Side-chain changes in an antibody Fv directed at toxin ChpB

The site on toxin ChpB from Betaproteobacteria posed a mixed chemical problem. Much of it consisted of loops whose small residues left backbone groups open to hydrogen bonding, interspersed with hydrophobic and charged side chains. An antibody Fv had to cover the nonpolar parts while compensating polar groups for the water they lost. All structures and changes in binding described here were computed, not measured.

Target: MVGRHTSFDRGDIVRVSLNPVQGKELQGDMRPALVLSTRPFNQLGTALIAPITQGGSLARFAGFAVSLMGSGTETQGVVLVNAVRTLDLAARHAKKIEVAPDFVVEEALAKLRTIVD

Starting Fv: VH: DVQLQESGPSLVKPSQTLSLTCSVTGDPDKVKFASWIRKFPGNRLEYMGFVNREGEPFYNPSLKSRISITRDTSKNQYYLDLNSVTTEDTATYYCANNTFEYWGQGTLVTVSA VL: DIVLTQSPATLSVTPGNSVSLSCRASQSIIKRLHWYQQKSHESPRLLIKYASTRTSGIPSRFSGSGSGTDFTLSINSVETEDFGMYFCQQLWSESVTFGGGTKLEIK

Structure prediction before any mutation:
């Protein structure tokens, strides 16, 4: 099968551009993100993702962060459930890095659930 | 099969830089990066930090002004530099893999005039 | 920082009896807690991952429970090789912290 890998699934960690150019920031900076929406939804054109970041500038939202520390992933940092957004991953040339362990995904979804329920 | 081993000096004088190496052998799926941890006299453990594949570090805020953690991916080695040491930096220094399932044997570093 | 308070500091037990060790977190960490054993002159040994999952090769007499802020390590029928230090560790954030430890000693 040729050209079949055109969508991402819940649990994928992808590298994707999250920000437009601002001031002196580098354009096209690729950042890790966790895909939270399922493949059937993602195939419609956009995916719900949570950015992954390192550092303490987001400590005020620690209750909505899921740490990757000790999880076994190569990607490190915290999944920011309070900063979820929808993105066209294909248009942003996203690349899959790895798959997060189920418990990370479950924690992220549990925290998202508290925001929307 | 995974092994981590710390190496470096066992004695460092105050105000100098403590420099340690963590050498990693074995299955790369088991050690995607390593962390540094130290154990003080009196059995207190302190997490020091790590460096990711891209060379981006995380440092314990209590050490941030004095610590540098780097890696050489081709040698599968991790380096700890702790500047301006005092006798309060006397500890056994460990490296551990990213899941904390594998630890080196530890190296005792004494800071003494 | 998330503070982990372990109690008791020292626990004296006769081999064959069962014990429970406590770790209390200053805020909820859900199940982001590991338990370690460290014997004299050895490196820490990961016993329990994520509050309740035993690491491969750890005897079944070790078990972990708890969620949120209160966590327990249980050792059923303590054996002579079990004496030593026990630490908890939180992995809620990149600022990993450890508890102060519980020394398990022969009564």
């Amino acid at each position: 099968m040729v050209g079949r890998h055109t969508s991402f699934d819940r649990g994928d960690i992808v590298r994707v551009s999250l920000n437009p150019v601002q001031g002196k920031e580098l354009q096209g900076d690729m950042r890790p993100a966790l895909v939270l929406s399922t493949r059937p939804f993602n195939q419609l054109g956009t995916a719900l993702i949570a950015p992954i970041t390192q550092g303490g500038s987001l400590a005020r939202f620690a209750g909505f962060a899921v740490s990757l520390m000790g999880s076994g992933t190569e990607t490190q940092g915290v999944v920011l459930v309070n900063a979820v957004r929808t993105l066209d991953l294909a248009a942003r040339h996203a690349k899959k890095i790895e798959v997060a362990p189920d418990f990370v995904v479950e924690e992220a979804l549990a925290k998202l659930r508290t925001i929307v329920d | 099969d995974v092994q981590l081993q710390e190496s470096g000096p066992s004695l460092v004088k105050p105000s100098q830089t403590l420099s340690l190496t963590c050498s990693v052998t074995g299955d790369p799926d088991k050690v995607k990066f390593a962390s540094w941890i130290r154990k003080f006299p009196g059995n207190r453990l302190e997490y020091m930090g790590f460096v990711n594949r891209e060379g981006e570090p995380f440092y314990n805020p209590s050490l941030k002004s004095r610590i540098s953690i780097t890696r050489d991916t081709s040698k599968n080695q991790y380096y700890l530099d702790l500047n301006s040491v005092t006798t309060e930096d006397t500890a056994t220094y460990y490296c551990a893999n990213n899941t904390f399932e594998y630890w080196g044997q530890g190296t005792l570093v004494t800071v003494s005039a | 920082d998330i503070v982990l308070t372990q109690s008791p500091a020292t626990l004296s037990v006769t081999p064959g009896n069962s014990v429970s060790l406590s770790c209390r977190a200053s805020q909820s960490i859900i199940k982001r807690l590991h338990w370690y054993q460290q014997k004299s002159h050895e490196s820490p040994r990961l016993l329990i991952k994520y509050a309740s999952t035993r690491t491969s090769g750890i005897p079944s007499r070790f078990s972990g429970s708890g969620s949120g802020t209160d966590f327990t390590l249980s050792i059923n029928s303590v054996e002579t090789e079990d004496f030593g230090m026990y630490f908890c560790q939180q992995l809620w954030s990149e600022s990993v912290t450890f508890g102060g430890g519980t020394k398990l000693e022969i009564k």

Numbering is sequential along each chain and follows no antibody convention. H: and L: mark heavy- and light-chain residues, and unprefixed residues belong to the target. Each variant was made from, and compared with, the current lead, initially the starting Fv.

The first variant was H:Glu54→Ser + L:Arg32→Tyr + L:Glu94→Asp. H:Glu54 had paired with Arg15, L:Arg32 with Glu107 and the Ser67 backbone, and L:Glu94 had contacted Gln54, Gly55 and Gly77. Modelling suggested better binding, and the variant became the current lead. L:Tyr32 lay against Val66 and Ser67, keeping the backbone hydrogen bond, and L:Asp94 still bonded to Gly55. H:Ser54 gave up Arg15. L:Lys31 took over the Glu107 salt bridge, which probably made the arginine dispensable.

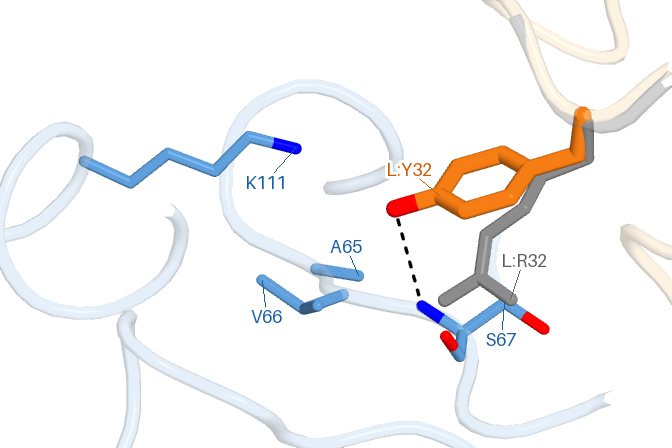
L:Arg32→Tyr near Val66 and Ser67, with the old binder overlaid on the new pose (old side chain gray, new orange, target blue). In every panel, a dashed line is a polar contact in that particular model; some don't hold up in repeat predictions, and the text doesn't count them.

H:Asn52→Thr + H:Glu56→Asn altered two CDR-H2 residues that had no lasting target contact. The interface was predicted to become stronger, and both changes were kept. H:Thr52 rested against Glu74, which exchanged its salt bridge with H:Arg53 for hydrogen bonds with H:Ser54, while H:Asn56 remained free. A closer fit around Glu74 may explain the gain.

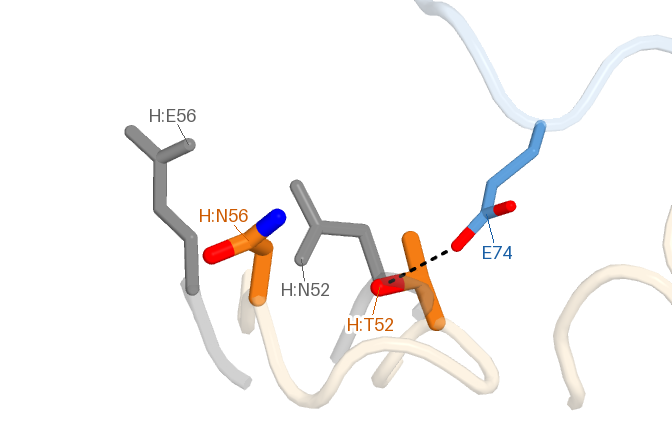
H:Asn52→Thr + H:Glu56→Asn, shown with Glu74.

In H:Asn98→Gln + L:Val96→Trp, the CDR-H3 asparagine had bonded to the Gly72 backbone and the CDR-L3 valine had touched Met69. Computed binding was far weaker, and the variant was dropped. No reliable pose emerged, so crowding by the two larger side chains was only a conjecture.

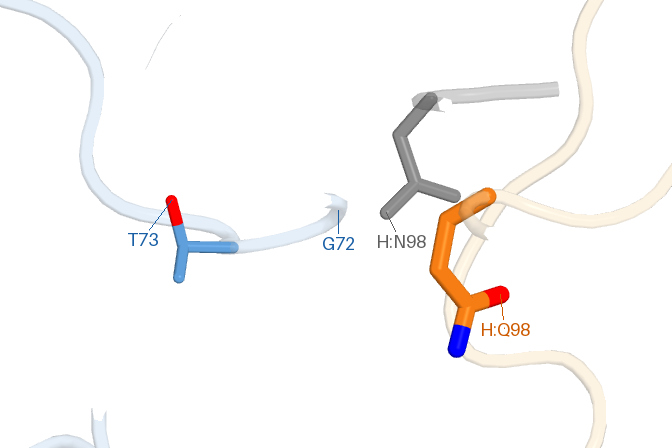
H:Asn98→Gln, shown with Gly72 and Thr73.

H:Phe33→Ala + L:Ile30→Asp removed a CDR-H1 ring lying on Gln76 and a CDR-L1 side chain that grazed Ala62. Here predicted binding improved, and the variant became the current lead. L:Asp30 formed a salt bridge with Lys111, despite the nearby negative charge of Glu107. H:Ala33 made no steady contact, but H:Asn98 gained a bond to the Thr73 backbone. Either the charge pair or the room left by the ring could have helped.

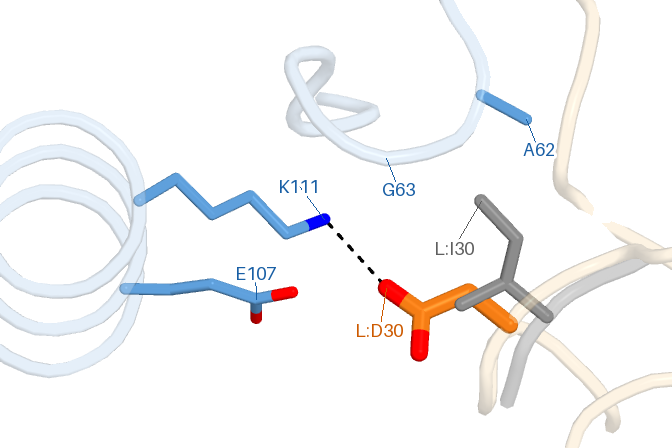
L:Ile30→Asp with Ala62, Glu107 and Lys111.

Next came L:Tyr32→Lys + L:Leu91→His + L:Asp94→Tyr. The tyrosine had contacted Val66, Ser67 and Glu107, while the other two flanked Met69 and bonded to Ser67 and Gly55, respectively. The calculation suggested much poorer binding, and the current lead stood. L:Lys32 paired with Glu107 in place of L:Lys31 and lost the strand contacts, although L:His91 and L:Tyr94 added bonds to the target backbone. Burying a polar histidine or a bulky tyrosine beside Met69 may have cost more than those bonds returned.

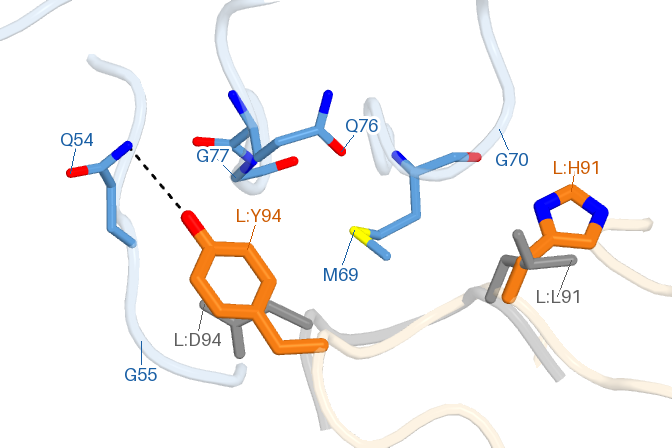
L:Asp94→Tyr + L:Leu91→His with Gln54, Met69, Gln76 and Gly77.

H:Lys32→Pro + L:Tyr32→Phe + L:Leu91→Ile changed a lysine resting on Glu74 along with the same tyrosine and leucine. The interface was expected to become weaker, and the changes were discarded. The replacements kept similar packing, but L:Phe32 lacked the hydroxyl's bonds, and H:Asn98 and L:Tyr50 lost bonds to the Gly72 and Met69 backbone. The proline or the β-branched isoleucine may have shifted the fit against that loop.

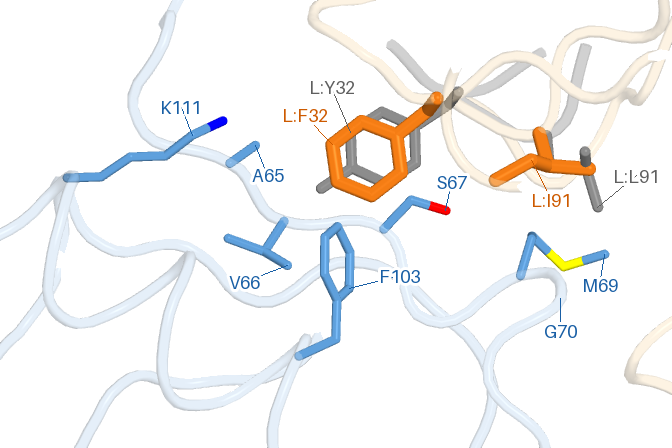
L:Tyr32→Phe + L:Leu91→Ile with Val66, Ser67, Met69 and Phe103.

Before H:Phe50→Met + L:Ser93→Gly, the phenylalanine had covered Met69 and Gln76, and the serine had only brushed Met69. Computed binding was essentially unaltered, and neither change was kept. H:Met50 retained only Gln76, while the L:Gly93 backbone bonded to Ser67. These and other gains and losses apparently cancelled.

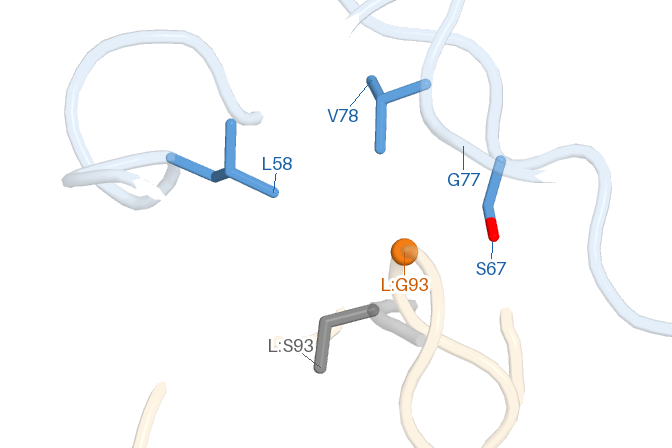
L:Ser93→Gly with Leu58, Ser67 and Val78.

In H:Pro57→Thr + L:Trp92→Leu + L:Ser95→Asn, only the tryptophan had engaged the target, lying on Ala62 and Ala65 with its backbone bonded to Ser67. For this variant, predicted binding got better, and all three changes were carried forward. L:Leu92 kept Ala62 and Ser67, L:Gln27 reached Ala59, and L:Asn95 stayed clear of the target. Gln54 gained hydrogen bonds with L:Asp94 and the H:Thr57 backbone, the latter perhaps because replacing proline freed the main chain.

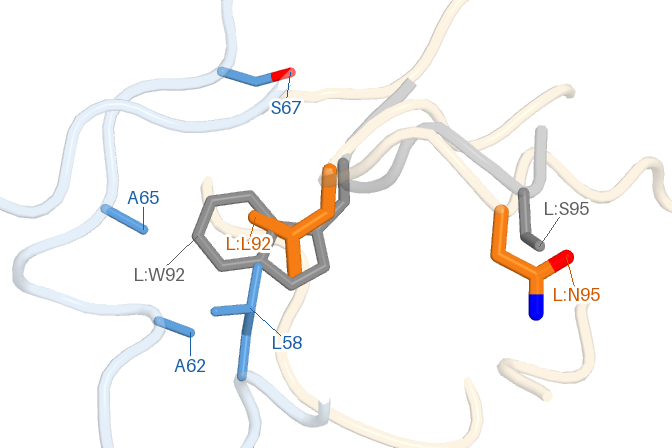
L:Trp92→Leu + L:Ser95→Asn with Leu58, Ala62, Ala65 and Ser67.

H:Phe50→Ile + L:Tyr32→Trp replaced one ring on Met69 and Gln76 and another on Val66 and Ser67. Modelling suggested little change in binding, so the current lead remained. L:Trp32 covered the same strand, reached Glu107 and bonded to the Ala65 backbone, possibly offsetting the loss of Met69 contact at H:Ile50.

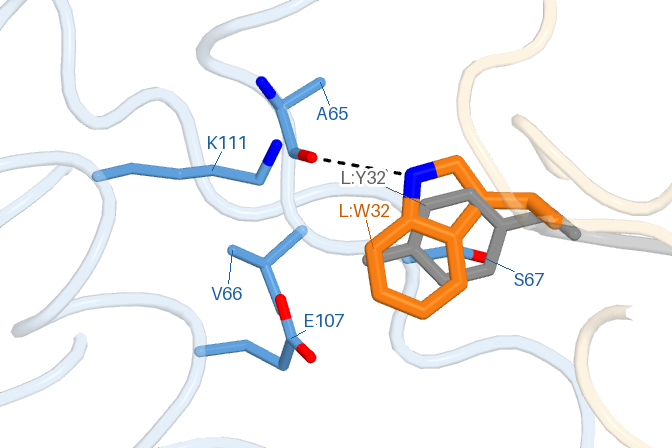
L:Tyr32→Trp with Ala65, Val66, Ser67 and Glu107.

In H:Phe58→Leu + L:Tyr50→Phe, the phenylalanine had skimmed Gln54, while the CDR-L2 tyrosine had lain on Phe103 and bonded to the backbone of Met69, Gly70 and Ser71. The predicted interface was neither clearly stronger nor weaker, and the variant was set aside. L:Phe50 kept only Phe103, and H:Leu58 settled against Gln54. The hydroxyl's bonds may have done little more than repay its removal from water.

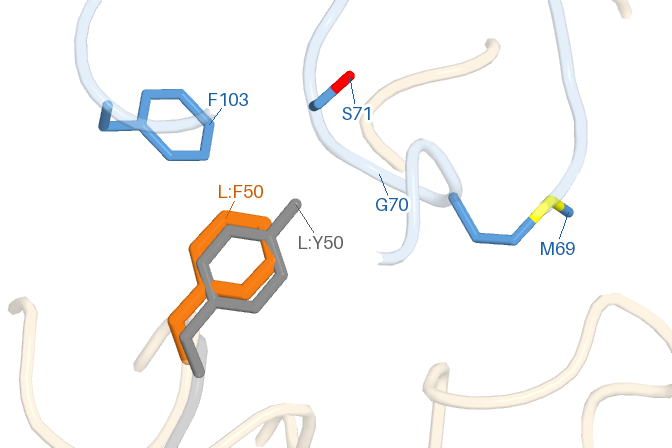
L:Tyr50→Phe with Met69, Gly70, Ser71 and Phe103.

H:Phe58→Tyr + L:Ser28→Ala involved residues in marginal contact with Gln54 and Ala62, respectively. Computed binding was about the same, and the current lead was retained. H:Tyr58 still scarcely reached Gln54 and L:Ala28 had no stable partner, consistent with both positions being peripheral.

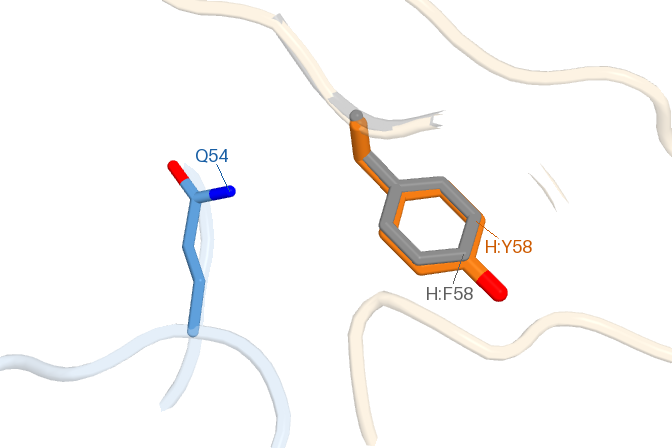
H:Phe58→Tyr, shown with Gln54.

H:Phe58→Gly + H:Asn98→Pro + L:Ser93→Thr changed two lightly engaged residues and the asparagine bonded to the backbone of Gly70, Gly72 and Thr73. Predicted binding stayed roughly where it was, and the variant was not adopted. H:Pro98 kept the main-chain bond to Gly70 and leaned on Gly72, while H:Gly58 lost touch with the target. New packing of L:Thr93 against Leu58 and Val78 may have balanced the lost bonds.

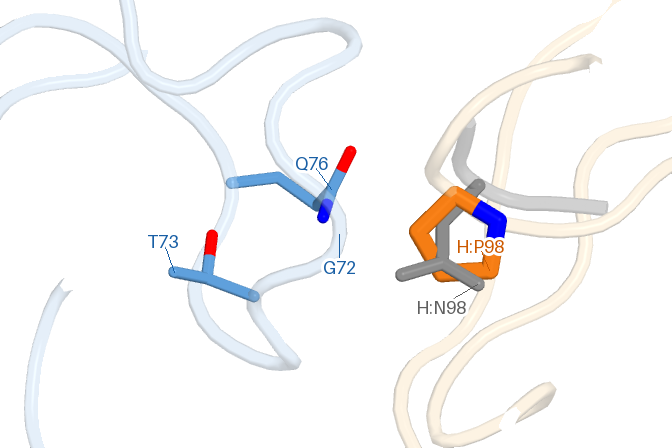
H:Asn98→Pro with Gly72, Thr73 and Gln76.

H:Thr52→Tyr + L:Tyr32→Gln + L:Tyr50→Met replaced the threonine on Glu74 and the tyrosines at Ser67 and Phe103. The calculation pointed to far poorer binding, and the changes were rejected. H:Tyr52 contacted Glu74 and Gln76, and Glu74 left H:Ser54 to pair again with H:Arg53. L:Gln32 hardly reached Ser67, and L:Met50 held only Phe103. Disturbance around Glu74, the loss of both light-chain rings, or both, probably contributed.

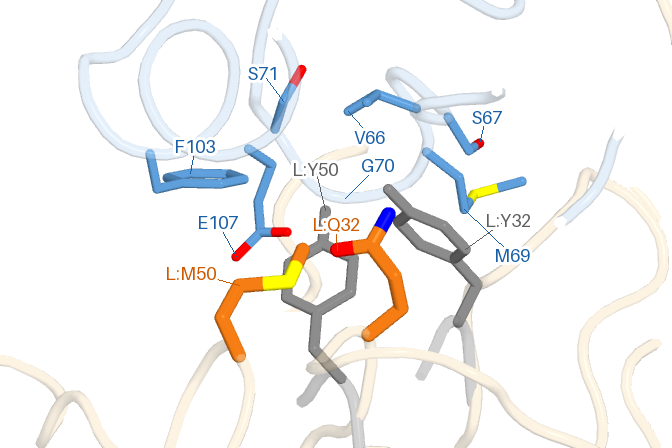
L:Tyr50→Met + L:Tyr32→Gln with Val66, Ser67, Gly70 and Phe103.

In H:Thr52→Asn + H:Thr57→His + H:Asn98→Tyr, the old residues had contacted Glu74, Gln54 and the loop around Gly72, respectively. The interface was predicted to become much weaker, and the current lead stood. H:Asn52 and H:His57 kept their partners, while H:Tyr98 lost the Gly70 bond but made extensive contacts, including bonds to Leu68, Met69 and Gln76. The contacts alone did not explain so large a loss, though the ring may have been too bulky for the loop.

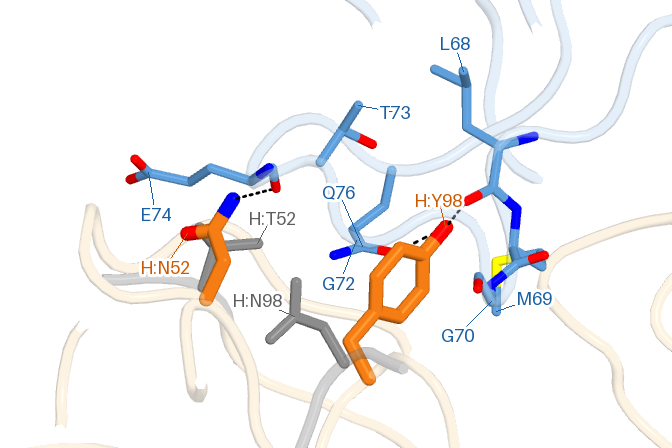
H:Asn98→Tyr + H:Thr52→Asn with Leu68, Met69, Glu74 and Gln76.

H:Thr99→Gln + L:Asp30→Glu + L:Asp94→Ile altered a threonine at the edge of that loop, the aspartate paired with Lys111, and the aspartate bonded to Gln54 and Gly55. Computed binding was largely unaltered, and nothing was carried forward. H:Gln99 met Gly72, and L:Glu30 preserved the salt bridge. L:Ile94 lay against Gln54 and Met69 without hydrogen bonds, suggesting that packing could suffice there.

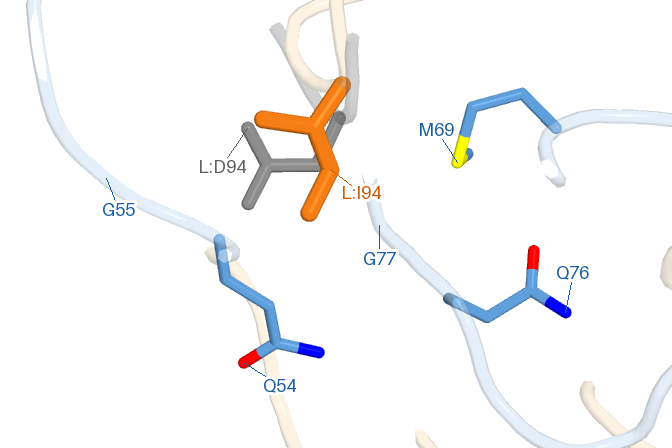
L:Asp94→Ile with Gln54, Gly55 and Met69.

L:Tyr32→Phe + L:Tyr50→Thr replaced the tyrosines bonded to the backbone at Ser67 and from Met69 to Ser71. In this case predicted binding held about level, and the current lead remained. L:Phe32 covered Ala65, Val66 and Ser67, whereas L:Thr50 had no persistent contact. The contacts left this tolerance unexplained, but it implied that the earlier loss with L:Phe32 owed more to the accompanying changes.

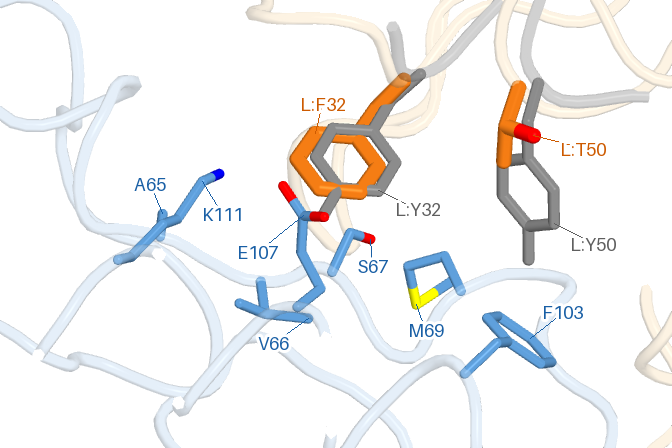
L:Tyr32→Phe + L:Tyr50→Thr with Val66, Ser67, Met69 and Phe103.

Before H:Asn98→Thr + L:Ser28→Tyr + L:Asp30→Asn, these residues had bonded to the Gly70 loop, grazed Ala62 and paired with Lys111, respectively. Modelling suggested similar binding, and the variant was not kept. H:Thr98 retained the main-chain bond to Gly70, and L:Tyr28 rested on Ala62. L:Asn30 bonded to Glu107, so relief of charge repulsion may have compensated for the lost salt bridge.

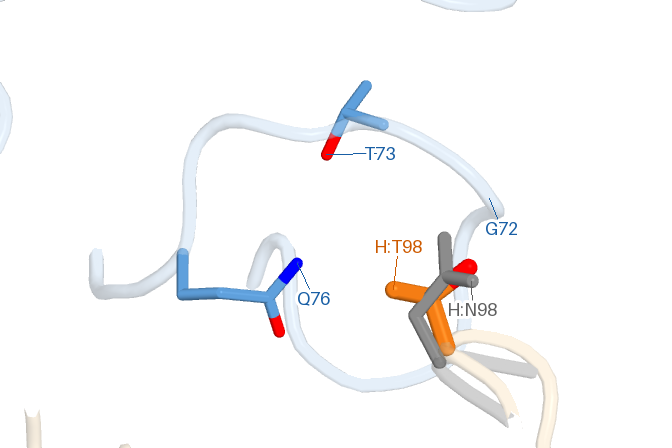
H:Asn98→Thr with Gly72, Thr73 and Gln76.

L:Tyr32→Thr + L:Asp94→Ala removed the ring on Val66 and Ser67 and the carboxylate bonded to Gln54 and Gly55. The interface was expected to be about as strong as before, and the current lead stood. L:Thr32 only brushed Ser67, and L:Lys31 lost its salt bridge. L:Ala94 touched Gln54 and formed a main-chain bond with it, which did not obviously account for so little cost.

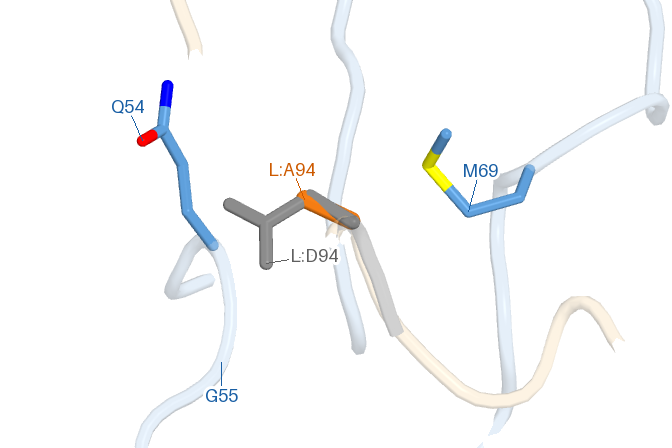
L:Asp94→Ala with Gln54, Gly55 and Met69.

The best design overall was therefore the eighth variant, which had a confidently modelled interface and was predicted to bind far better than the starting Fv. It carried H:Phe33→Ala + H:Asn52→Thr + H:Glu54→Ser + H:Glu56→Asn + H:Pro57→Thr and L:Ile30→Asp + L:Arg32→Tyr + L:Trp92→Leu + L:Glu94→Asp + L:Ser95→Asn.

Final Fv: VH: DVQLQESGPSLVKPSQTLSLTCSVTGDPDKVKAASWIRKFPGNRLEYMGFVTRSGNTFYNPSLKSRISITRDTSKNQYYLDLNSVTTEDTATYYCANNTFEYWGQGTLVTVSA VL: DIVLTQSPATLSVTPGNSVSLSCRASQSIDKYLHWYQQKSHESPRLLIKYASTRTSGIPSRFSGSGSGTDFTLSINSVETEDFGMYFCQQLLSDNVTFGGGTKLEIK

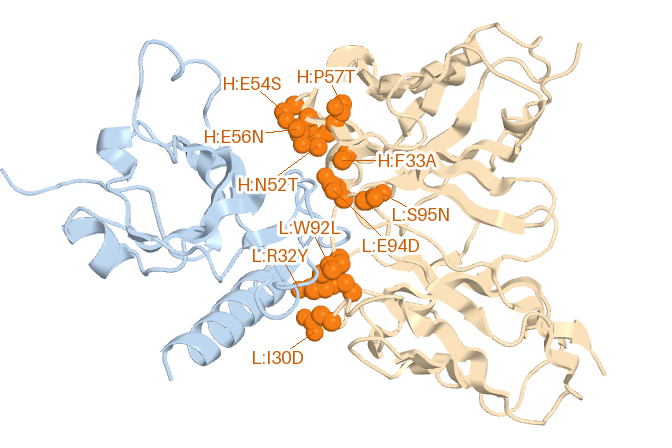
The final complex, with the target pale blue, the binder pale orange and side chains differing from the start as orange spheres.

Because changes always came in groups, the preferences of single positions remained inferences. The predictions favored compact side chains fitted to the target loop from Met69 to Glu74. H:Thr52 and H:Ser54 held Glu74, L:Leu91 lay against Met69, and asparagine, threonine or proline at H:98 preserved the main-chain bond to Gly70. Around this core, they favored H:Asn56 and H:Thr57 bonding to Gln54, leucine at L:92 beside Ala62, and an acid or amide at L:30 facing Lys111 and Glu107. An aromatic residue at L:32 covered Val66 and Ser67, although threonine was tolerated. H:50, H:58 and L:50 accepted several substitutes, and L:94 accepted aspartate, isoleucine or alanine.

The predictions disfavored combinations that placed larger residues at H:52, H:98, L:94 or L:96 in the form of aromatic rings, lengthened H:98 to glutamine, replaced L:Leu91, or put lysine or glutamine at L:32. Overall they favored a close fit to the loop backbone over extra contacts gained through bulk.